The target is a bacterial DUF5615 domain-containing protein. The site lay across two of its helical stretches and the strand and loops near its C-terminus, a largely nonpolar surface with polar and charged residues around the edge.

Target sequence: MKFLFDENLSYRLEVALTDIYPGSRHVRTVGLLGADDLSVWDYAAEHDFLLVSKDTDFYERSLLFGAPPKIVWLRTGNSTVNETIALLRNQYIVIRHFAEDKAATFLPLAKP

Starting binder, a 77-residue minibinder with two helices: MKKKKEIERELEFMRLNSEQLLQSFKVFLEDMKDIKKKIERSKDPDKRERIIKQFEKAFRFFERLLKEVREELKKIQ

A model of the two together, with the target as the first chain:
Amino acid sequence: MKFLFDENLSYRLEVALTDIYPGSRHVRTVGLLGADDLSVWDYAAEHDFLLVSKDTDFYERSLLFGAPPKIVWLRTGNSTVNETIALLRNQYIVIRHFAEDKAATFLPLAKP
Amino acid sequence: MKKKKEIERELEFMRLNSEQLLQSFKVFLEDMKDIKKKIERSKDPDKRERIIKQFEKAFRFFERLLKEVREELKKIQ
């Protein structure tokens, strides 16, 4: 499973998670920096990404239109890059089950 | 067949992360309360049905995952 990171998340996430989530990309790396939400949505769906974002707009779109793409919604508030890295690593099993689930379209992740 | 060491590492990983799973489920329930208010204000029955269906799918996912975690813990006991 691989992530597409929204522009409001650090570009560093792509590199830092290569060992556990190979093939993950930031929107900057795929030429979507500054792109509208629909373009990011469609790209994630077309290339089989889990779309990772803090944005409520992607979550709300998931409620109306379903998957693809599946949405990993970060409910983390003021988090450092390292805290976000740790969350995504610590929730690997949960995210794997979500990615393999045939029905679920969004997964909220919170800090402990 | 999994080796004993691999099973023990998987169970330790699941135990260490169970607090975060519970927090994600609590956040999901809070989101359900907020969306319930938006659904009550909406007059579009098709939109309401789609939203309810997606929450039901998410709820079933959490139920299945919690059941699987419990079953993995039983394999040690």

All structures and outcomes here were computed by modelling the complex, and none was confirmed by experiment. Each trial made one or more swaps in the parent, meaning the best binder up to that point.

## Trial 1: F28H/Q54D

In the starting binder, Phe28 rested against target Phe106, while Gln54 touched target Leu63 and hydrogen-bonded to Thr105. With histidine and aspartate in their places, computed binding went down sharply. The variant could not be placed reliably, so there were no new contacts to read. Putting more polar groups beside nonpolar target residues may have been costly, but either swap could have been responsible.

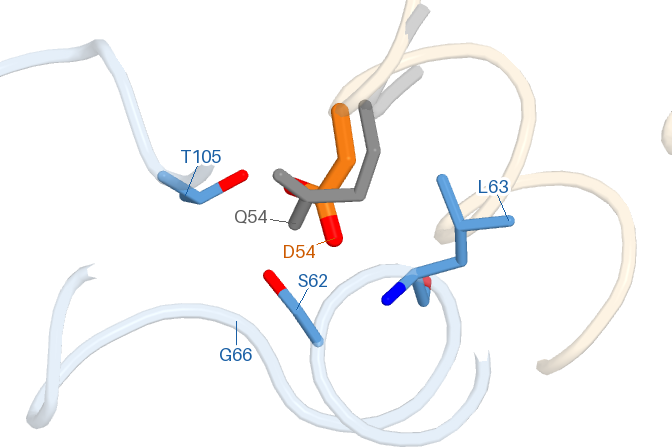
Q54D near target Ser62, Leu63, Gly66 and Thr105, with the old side chain gray, the new one orange and target residues blue. Each close-up shows one of several predicted models, with close polar atoms joined by dashes; the text counts only contacts that most of the models share.

## Trial 2: F13L/N17R/F61T/L65F

On the binder's first helix, Phe13 touched target Asn90, Tyr92 and Ile93, and Asn17 hydrogen-bonded to the Asn90 backbone. On its second, Phe61 sat among target His97, Phe98, Asp101 and Ala104, and Leu65 met target Val94 and His97. Computed binding fell steeply, and no dependable arrangement emerged. Threonine covers much less surface than a phenyl ring, making F61T one plausible cause among the four.

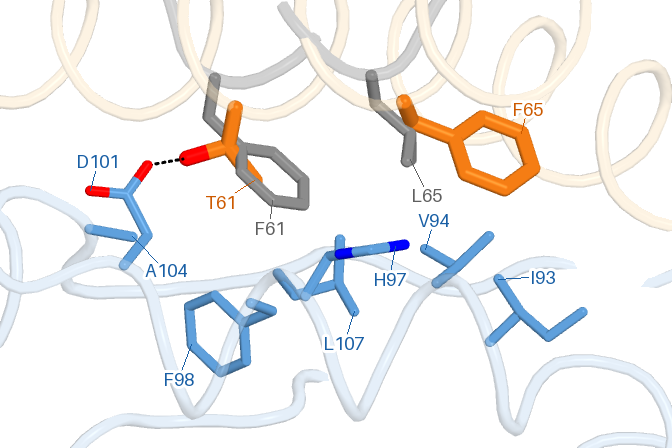
F61T/L65F beside target Val94, His97, Phe98, Asp101 and Ala104.

## Trial 3: N17Y/I51L/F61Y/L65M

Binder Asn17 had bonded to the target's Asn90 backbone, Ile51 had touched target Leu64, and Phe61 and Leu65 had shared target His97. Computed binding went far down, leaving the binder's position uncertain. Three of these swaps look conservative, but even an added hydroxyl or a shifted branch can disturb close packing. The much bulkier residue at position 17 could equally have been the problem.

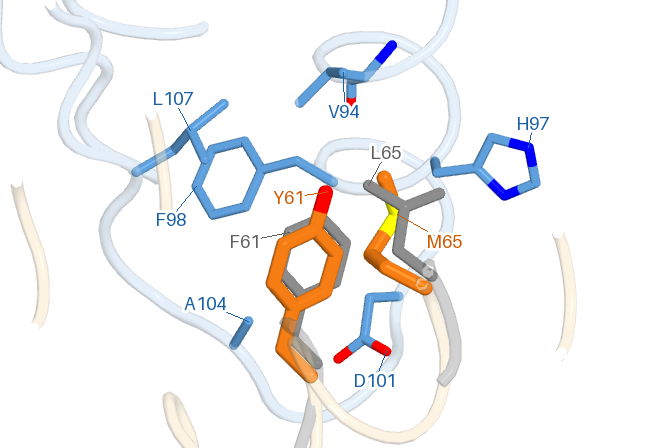
F61Y/L65M, with the variant laid onto the earlier design's pose, near target Val94, His97, Phe98 and Asp101.

## Trial 4: Q23V/L65V

Valine replaced both binder Gln23, which lay against target Ala110, and binder Leu65, which reached target Val94 and His97. Computed binding went down. Val23 touched target Ala110 and Pro112, while Val65 kept only His97. Valine is short and branches close to the backbone, so it may have fitted one of these helical positions less well.

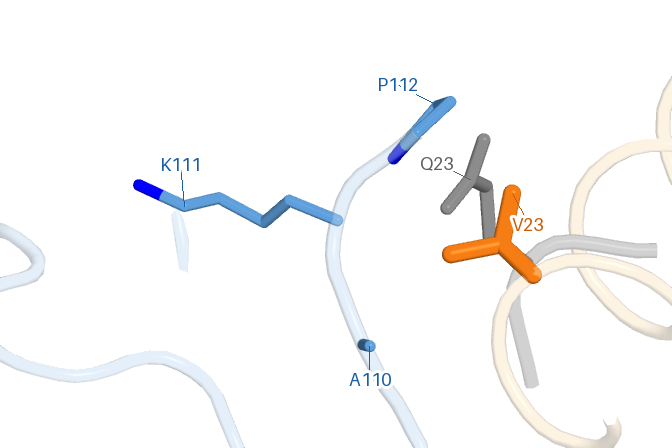
Q23V next to target Ala110, Lys111 and Pro112.

## Trial 5: L21V/K47M/F55L/F61I

Binder Leu21 had contacted target Val94, Lys47 target Leu64, and Phe55 target Leu63 and Phe106, while Phe61 occupied the patch around target Phe98. The result was a large drop in computed binding, with no trustworthy placement. Three nonpolar side chains shrank at once, which probably loosened the packing, though their separate effects were unknown.

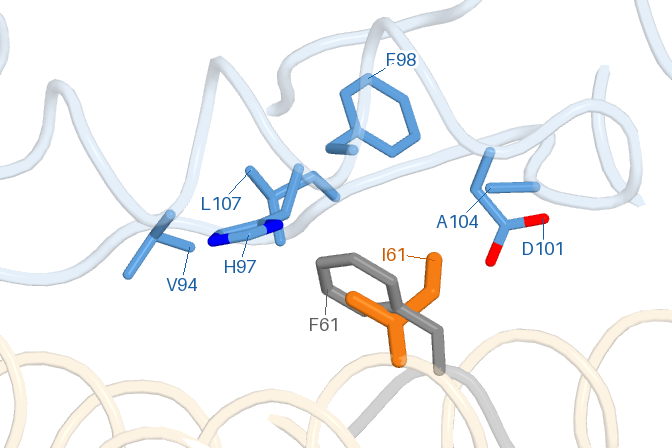
F61I among target His97, Phe98, Asp101 and Ala104.

## Trial 6: S24N

Binder Ser24 had hydrogen-bonded to the target backbone at Pro108 and Ala110. With asparagine there, computed binding went up, and S24N was carried forward. Asn24 kept the bond to Ala110, gave up the one to Pro108, and added a hydrogen bond to target Gln91 and packing against Leu109. An amide reaches farther than a hydroxyl and has separate donor and acceptor groups, which likely let it bridge the target's helix and C-terminal segment.

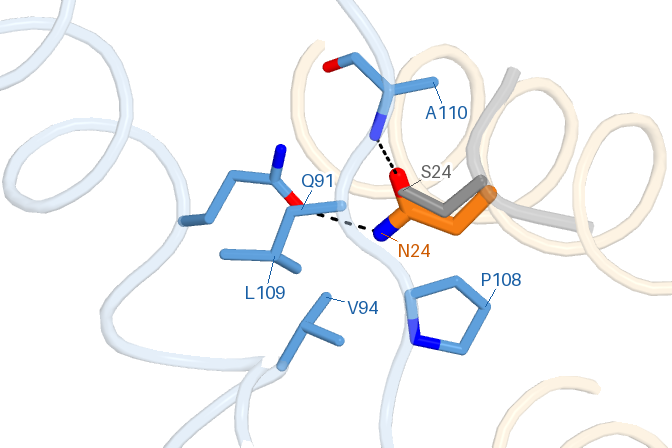
S24N with target Gln91, Pro108, Leu109 and Ala110.

## Trial 7: Q54R/A58V

Binder Gln54 had engaged target Leu63 and Thr105, and Ala58 had touched target Phe106. Computed binding rose, so both swaps joined the parent. Arg54 hydrogen-bonded to the backbone of target Leu63 and Leu64 and lay against Leu63 and Gly66. Val58 covered target Ala104 as well as Phe106, and binder Phe55 gained contact with target Tyr59. Arginine suits the exposed carbonyls at a helix end, and valine adds nonpolar surface, so either or both may have helped.

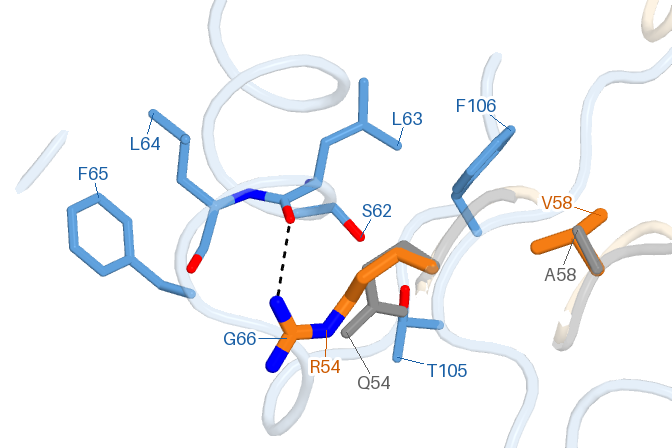
Q54R/A58V near target Leu63, Leu64, Gly66, Thr105 and Phe106.

## Trial 8: I51A

In the parent, Ile51 nestled against target Leu63 and Leu64. Trimming it to alanine sent computed binding down. Ala51 only grazed Leu63, and a new contact between binder Ile35 and target Tyr59 did not make up the difference. This single swap suggested that the two leucines need a nonpolar partner large enough to shield them from water.

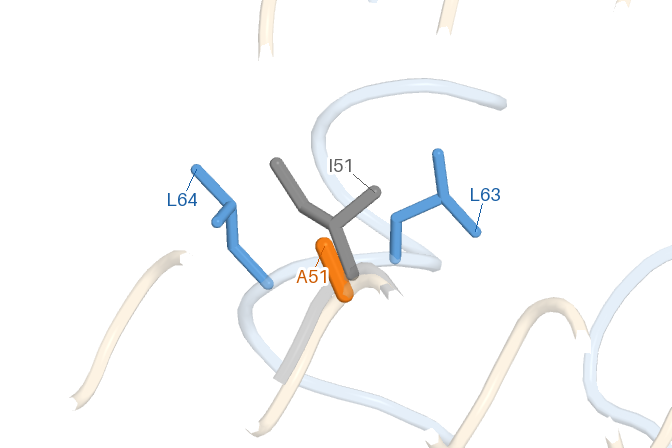
I51A opposite target Leu63 and Leu64.

## Trial 9: L16W/Q20M/R54H/F62V

Binder Leu16 had no lasting contact, Gln20 met target Gln91 and the Ala110 backbone, Arg54 bonded to the target backbone at Leu63 and Leu64, and Phe62 covered target Leu107 and Pro108. Computed binding went down a long way.

Trp16 reached target Asn90, but Met20 and His54 each gave up a backbone bond, and Val62 lost its hold on the target. Unchanged residues suffered too: binder Asn24 lost target Leu109 and Ala110, and Phe28 left target Phe106. The damage seemed to have spread across the interface.

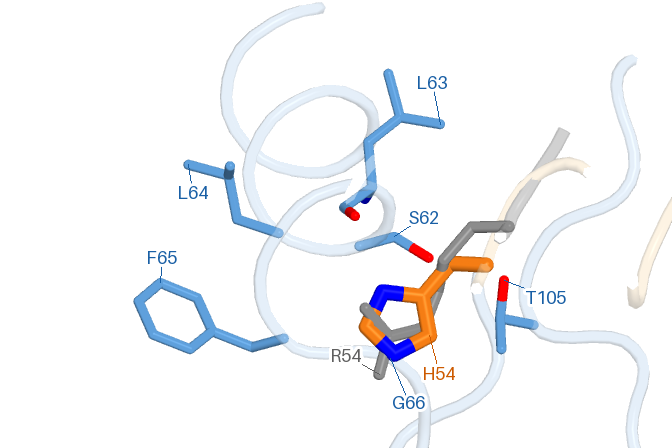
R54H beside target Leu63, Leu64, Phe65 and Gly66.

## Trial 10: L16I/N24Y/K38N/E68L

Binder Asn24 had bridged target Gln91 and Ala110, and Lys38 had formed a salt bridge with target Glu60. Binder Glu68 only brushed target His97, and Leu16 had no regular partner. Computed binding dropped heavily, and the prediction settled on no reliable complex. Tyrosine may have been too large for the space asparagine filled, although the lost charge pair could also have mattered.

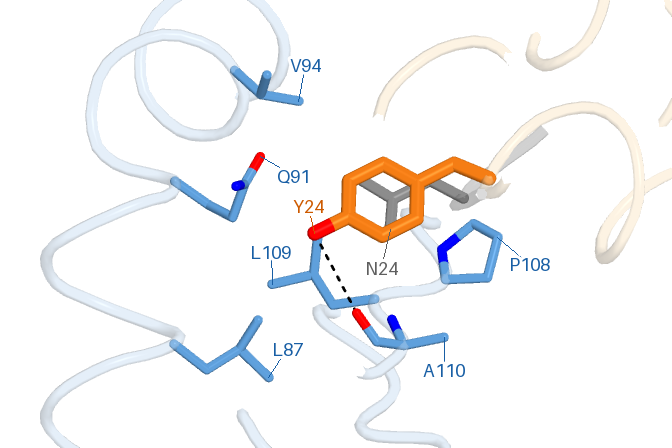
N24Y near target Gln91, Val94, Leu109 and Ala110.

## Trial 11: Q20L/F61I

Binder Gln20 had touched target Gln91 and bonded to the Ala110 backbone, while Phe61 lay against target His97, Phe98, Asp101 and Ala104. Computed binding went down markedly, with the docking too uncertain to interpret. Leucine cannot make side-chain hydrogen bonds, and isoleucine lacks a flat ring. Every variant that replaced Phe61 had fared badly, which hinted at its importance without isolating it.

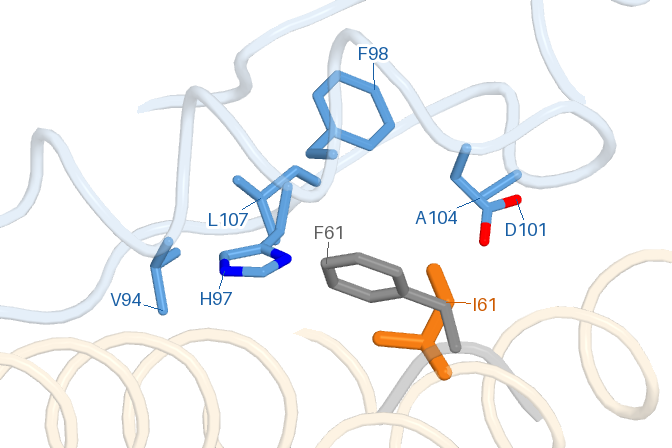
F61I, with the variant laid onto the earlier design's pose, beside target His97, Phe98, Asp101 and Ala104.

## Trial 12: L21V/D31E/D34N/I35V

Binder Asp31 had touched target Trp73 and paired with Arg75, and Ile35 had leaned on target Leu63. Binder Leu21 only skimmed target Val94, and Asp34 had no stable contact. Computed binding went up, and all four swaps were kept.

Glu31 retained both partners and also packed against target Tyr59 and hydrogen-bonded to it. Val21 and Val35 made only faint contacts, and Asn34 no steady one. Elsewhere, binder Gln20 shifted its backbone bond to target Asn90, and Arg54 to target Ser62. Glutamate's extra reach was a plausible explanation, but it was not tested alone.

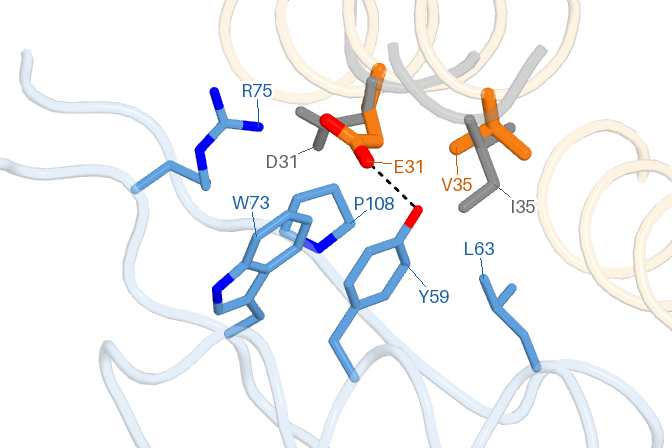
D31E/I35V with target Tyr59, Leu63, Trp73 and Arg75.

## Trial 13: F13G

Binder Phe13 rested on target Ile93 in the parent. Removing its side chain left computed binding about level, and the swap was not kept. Gly13 made no lasting contact, but binder Ile7 now met target Asp19, and Leu11 met target Ile20 and Tyr92. Either the ring contributed little or the new contacts offset its loss.

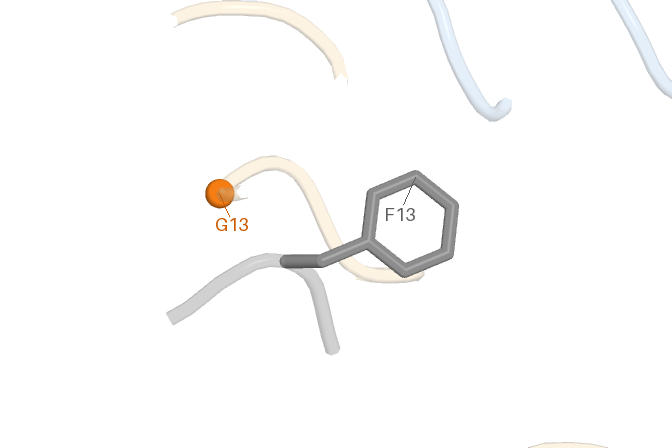
F13G, with the old binder laid onto the new pose and no target residue close enough to be drawn.

## Trial 14: V21A/R64E

Binder Val21 had lightly touched target Val94, and Arg64 had formed a salt bridge with target Asp101. Computed binding declined. Ala21 no longer held any contact, and Glu64 placed a negative charge close to that of Asp101. Turning attraction into repulsion was the likelier cause, though the smaller residue at position 21 may have contributed.

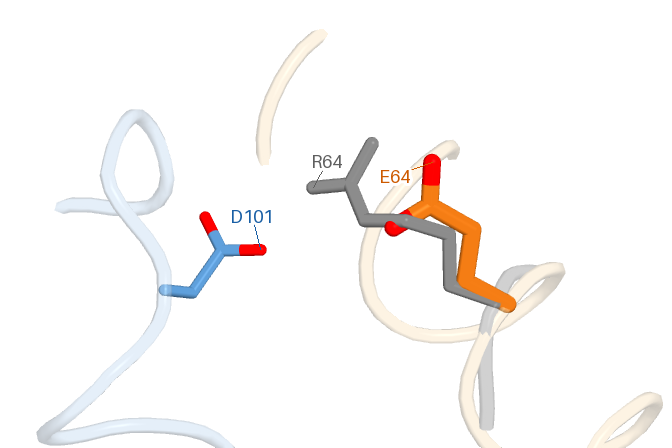
R64E next to target Asp101.

## Trial 15: N24S/F28Y/E31L/I51V

Binder Asn24 had engaged target Gln91, Leu109 and Ala110, and Glu31 target Tyr59, Trp73 and Arg75. Binder Phe28 lay on target Phe106, and Ile51 on target Leu63 and Leu64. Together the swaps brought computed binding down.

Tyr28 and Val51 kept the same partners. Ser24 bonded only to the target's Pro108 backbone, and Leu31 still touched Tyr59 and Trp73 but made neither hydrogen bond nor salt bridge. The polar losses at positions 24 and 31 therefore seemed the most likely reason.

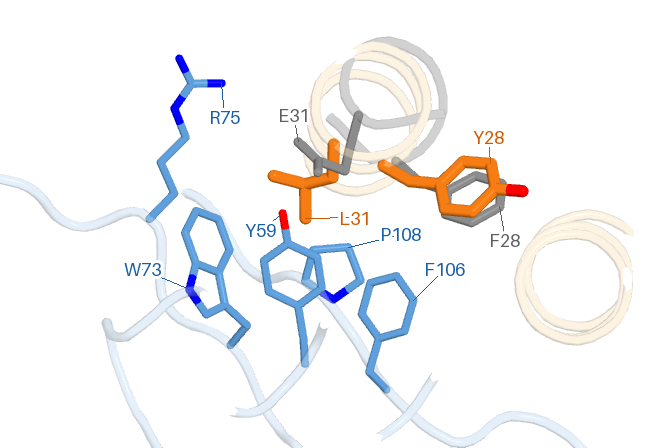
E31L/F28Y near target Tyr59, Trp73, Arg75 and Phe106.

## Trial 16: E31L/R50Y/F62H/L65F

Binder Glu31 had made polar links to target Tyr59 and Arg75, and Arg50 to the target's Leu64 backbone. Binder Phe62 covered target Leu107 and Pro108, and Leu65 touched target His97. Computed binding went down greatly.

Leu31 added target Pro108, and Phe65 added target Ile93 and Val94, but those polar links vanished, and Tyr50 and His62 made only glancing contact. Extra nonpolar packing apparently could not compensate. As in trial 9, replacing Phe62 accompanied a large fall.

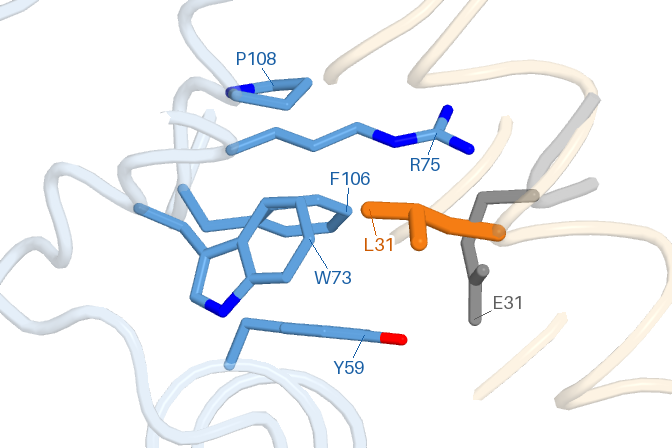
E31L among target Tyr59, Trp73, Arg75 and Pro108.

## Trial 17: V27A

Binder Val27 had sat against target Arg75 and Ala110. With alanine, computed binding hardly moved, and the parent stayed. The Ala27 backbone hydrogen-bonded to Arg75, which lost its salt bridge to binder Glu31. Binder Leu16 gained target Ile93, Val94 and His97 as binder Phe13 left Ile93. Gains and losses may have cancelled, and the Arg75 salt bridge appeared replaceable.

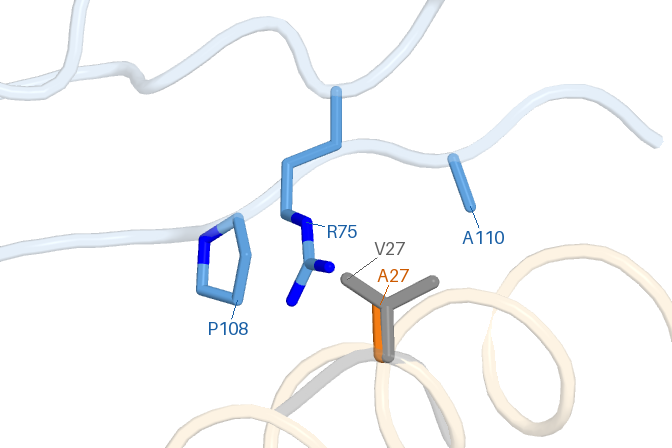
V27A beside target Arg75, Pro108 and Ala110.

## Trial 18: Q20N/L65Q

Binder Gln20 had bonded to the target's Asn90 backbone and touched Gln91, while Leu65 lay on target His97. Computed binding was essentially unchanged, and neither swap was adopted. Asn20 reproduced glutamine's contacts, and Gln65 kept the packing on His97 while adding a hydrogen bond. Binder Arg50 lost its bond to target Leu64. Both edited positions seemed to tolerate an amide that could reach the same partners.

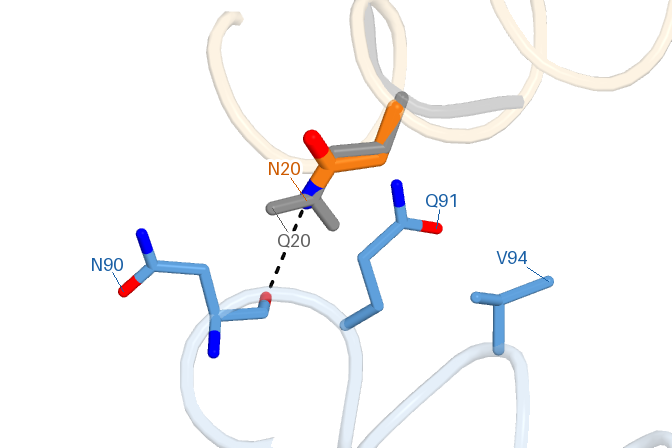
Q20N with target Asn90, Gln91 and Val94.

## The resulting design

The best design came from trial 12 and carried L21V/S24N/D31E/D34N/I35V/Q54R/A58V. Its computed binding was far above that of the starting binder, and its interface was predicted with confidence.

Final sequence: MKKKKEIERELEFMRLNSEQVLQNFKVFLEEMKNVKKKIERSKDPDKRERIIKRFEKVFRFFERLLKEVREELKKIQ

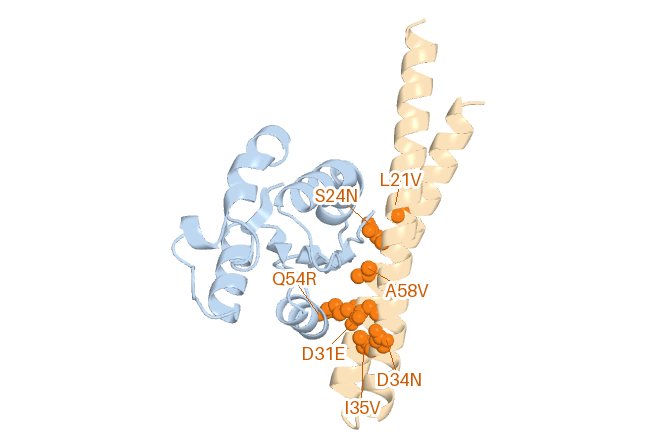
The whole final complex, with the target pale blue, the binder pale orange and side chains that differ from the start as orange spheres.

The predictions favored a nonpolar core on the binder: Phe61 against target His97 and Phe98, Phe62 on target Leu107 and Pro108, Phe28, Phe55 and Val58 around target Phe106, and Ile51 over target Leu63 and Leu64. Only Ile51 among these was tested alone, so support for the others was indirect.

Around that core, they favored polar side chains with enough reach. The clearest case was binder Asn24, bridging target Gln91 and the Ala110 backbone. Grouped swaps also supported glutamate at binder position 31 facing target Tyr59, arginine at 54 by the target backbone near Ser62, and arginine at 64 opposite target Asp101. Binder positions 13 and 27 tolerated smaller residues, and 20 and 65 accepted amides.

The changes to avoid, according to these predictions, were trimming binder Ile51 to alanine and, less certainly, replacing Phe61 or Phe62, putting an acid at 54 or 64, or exchanging the polar residues at 20, 24 and 31 for nonpolar or bulky ones.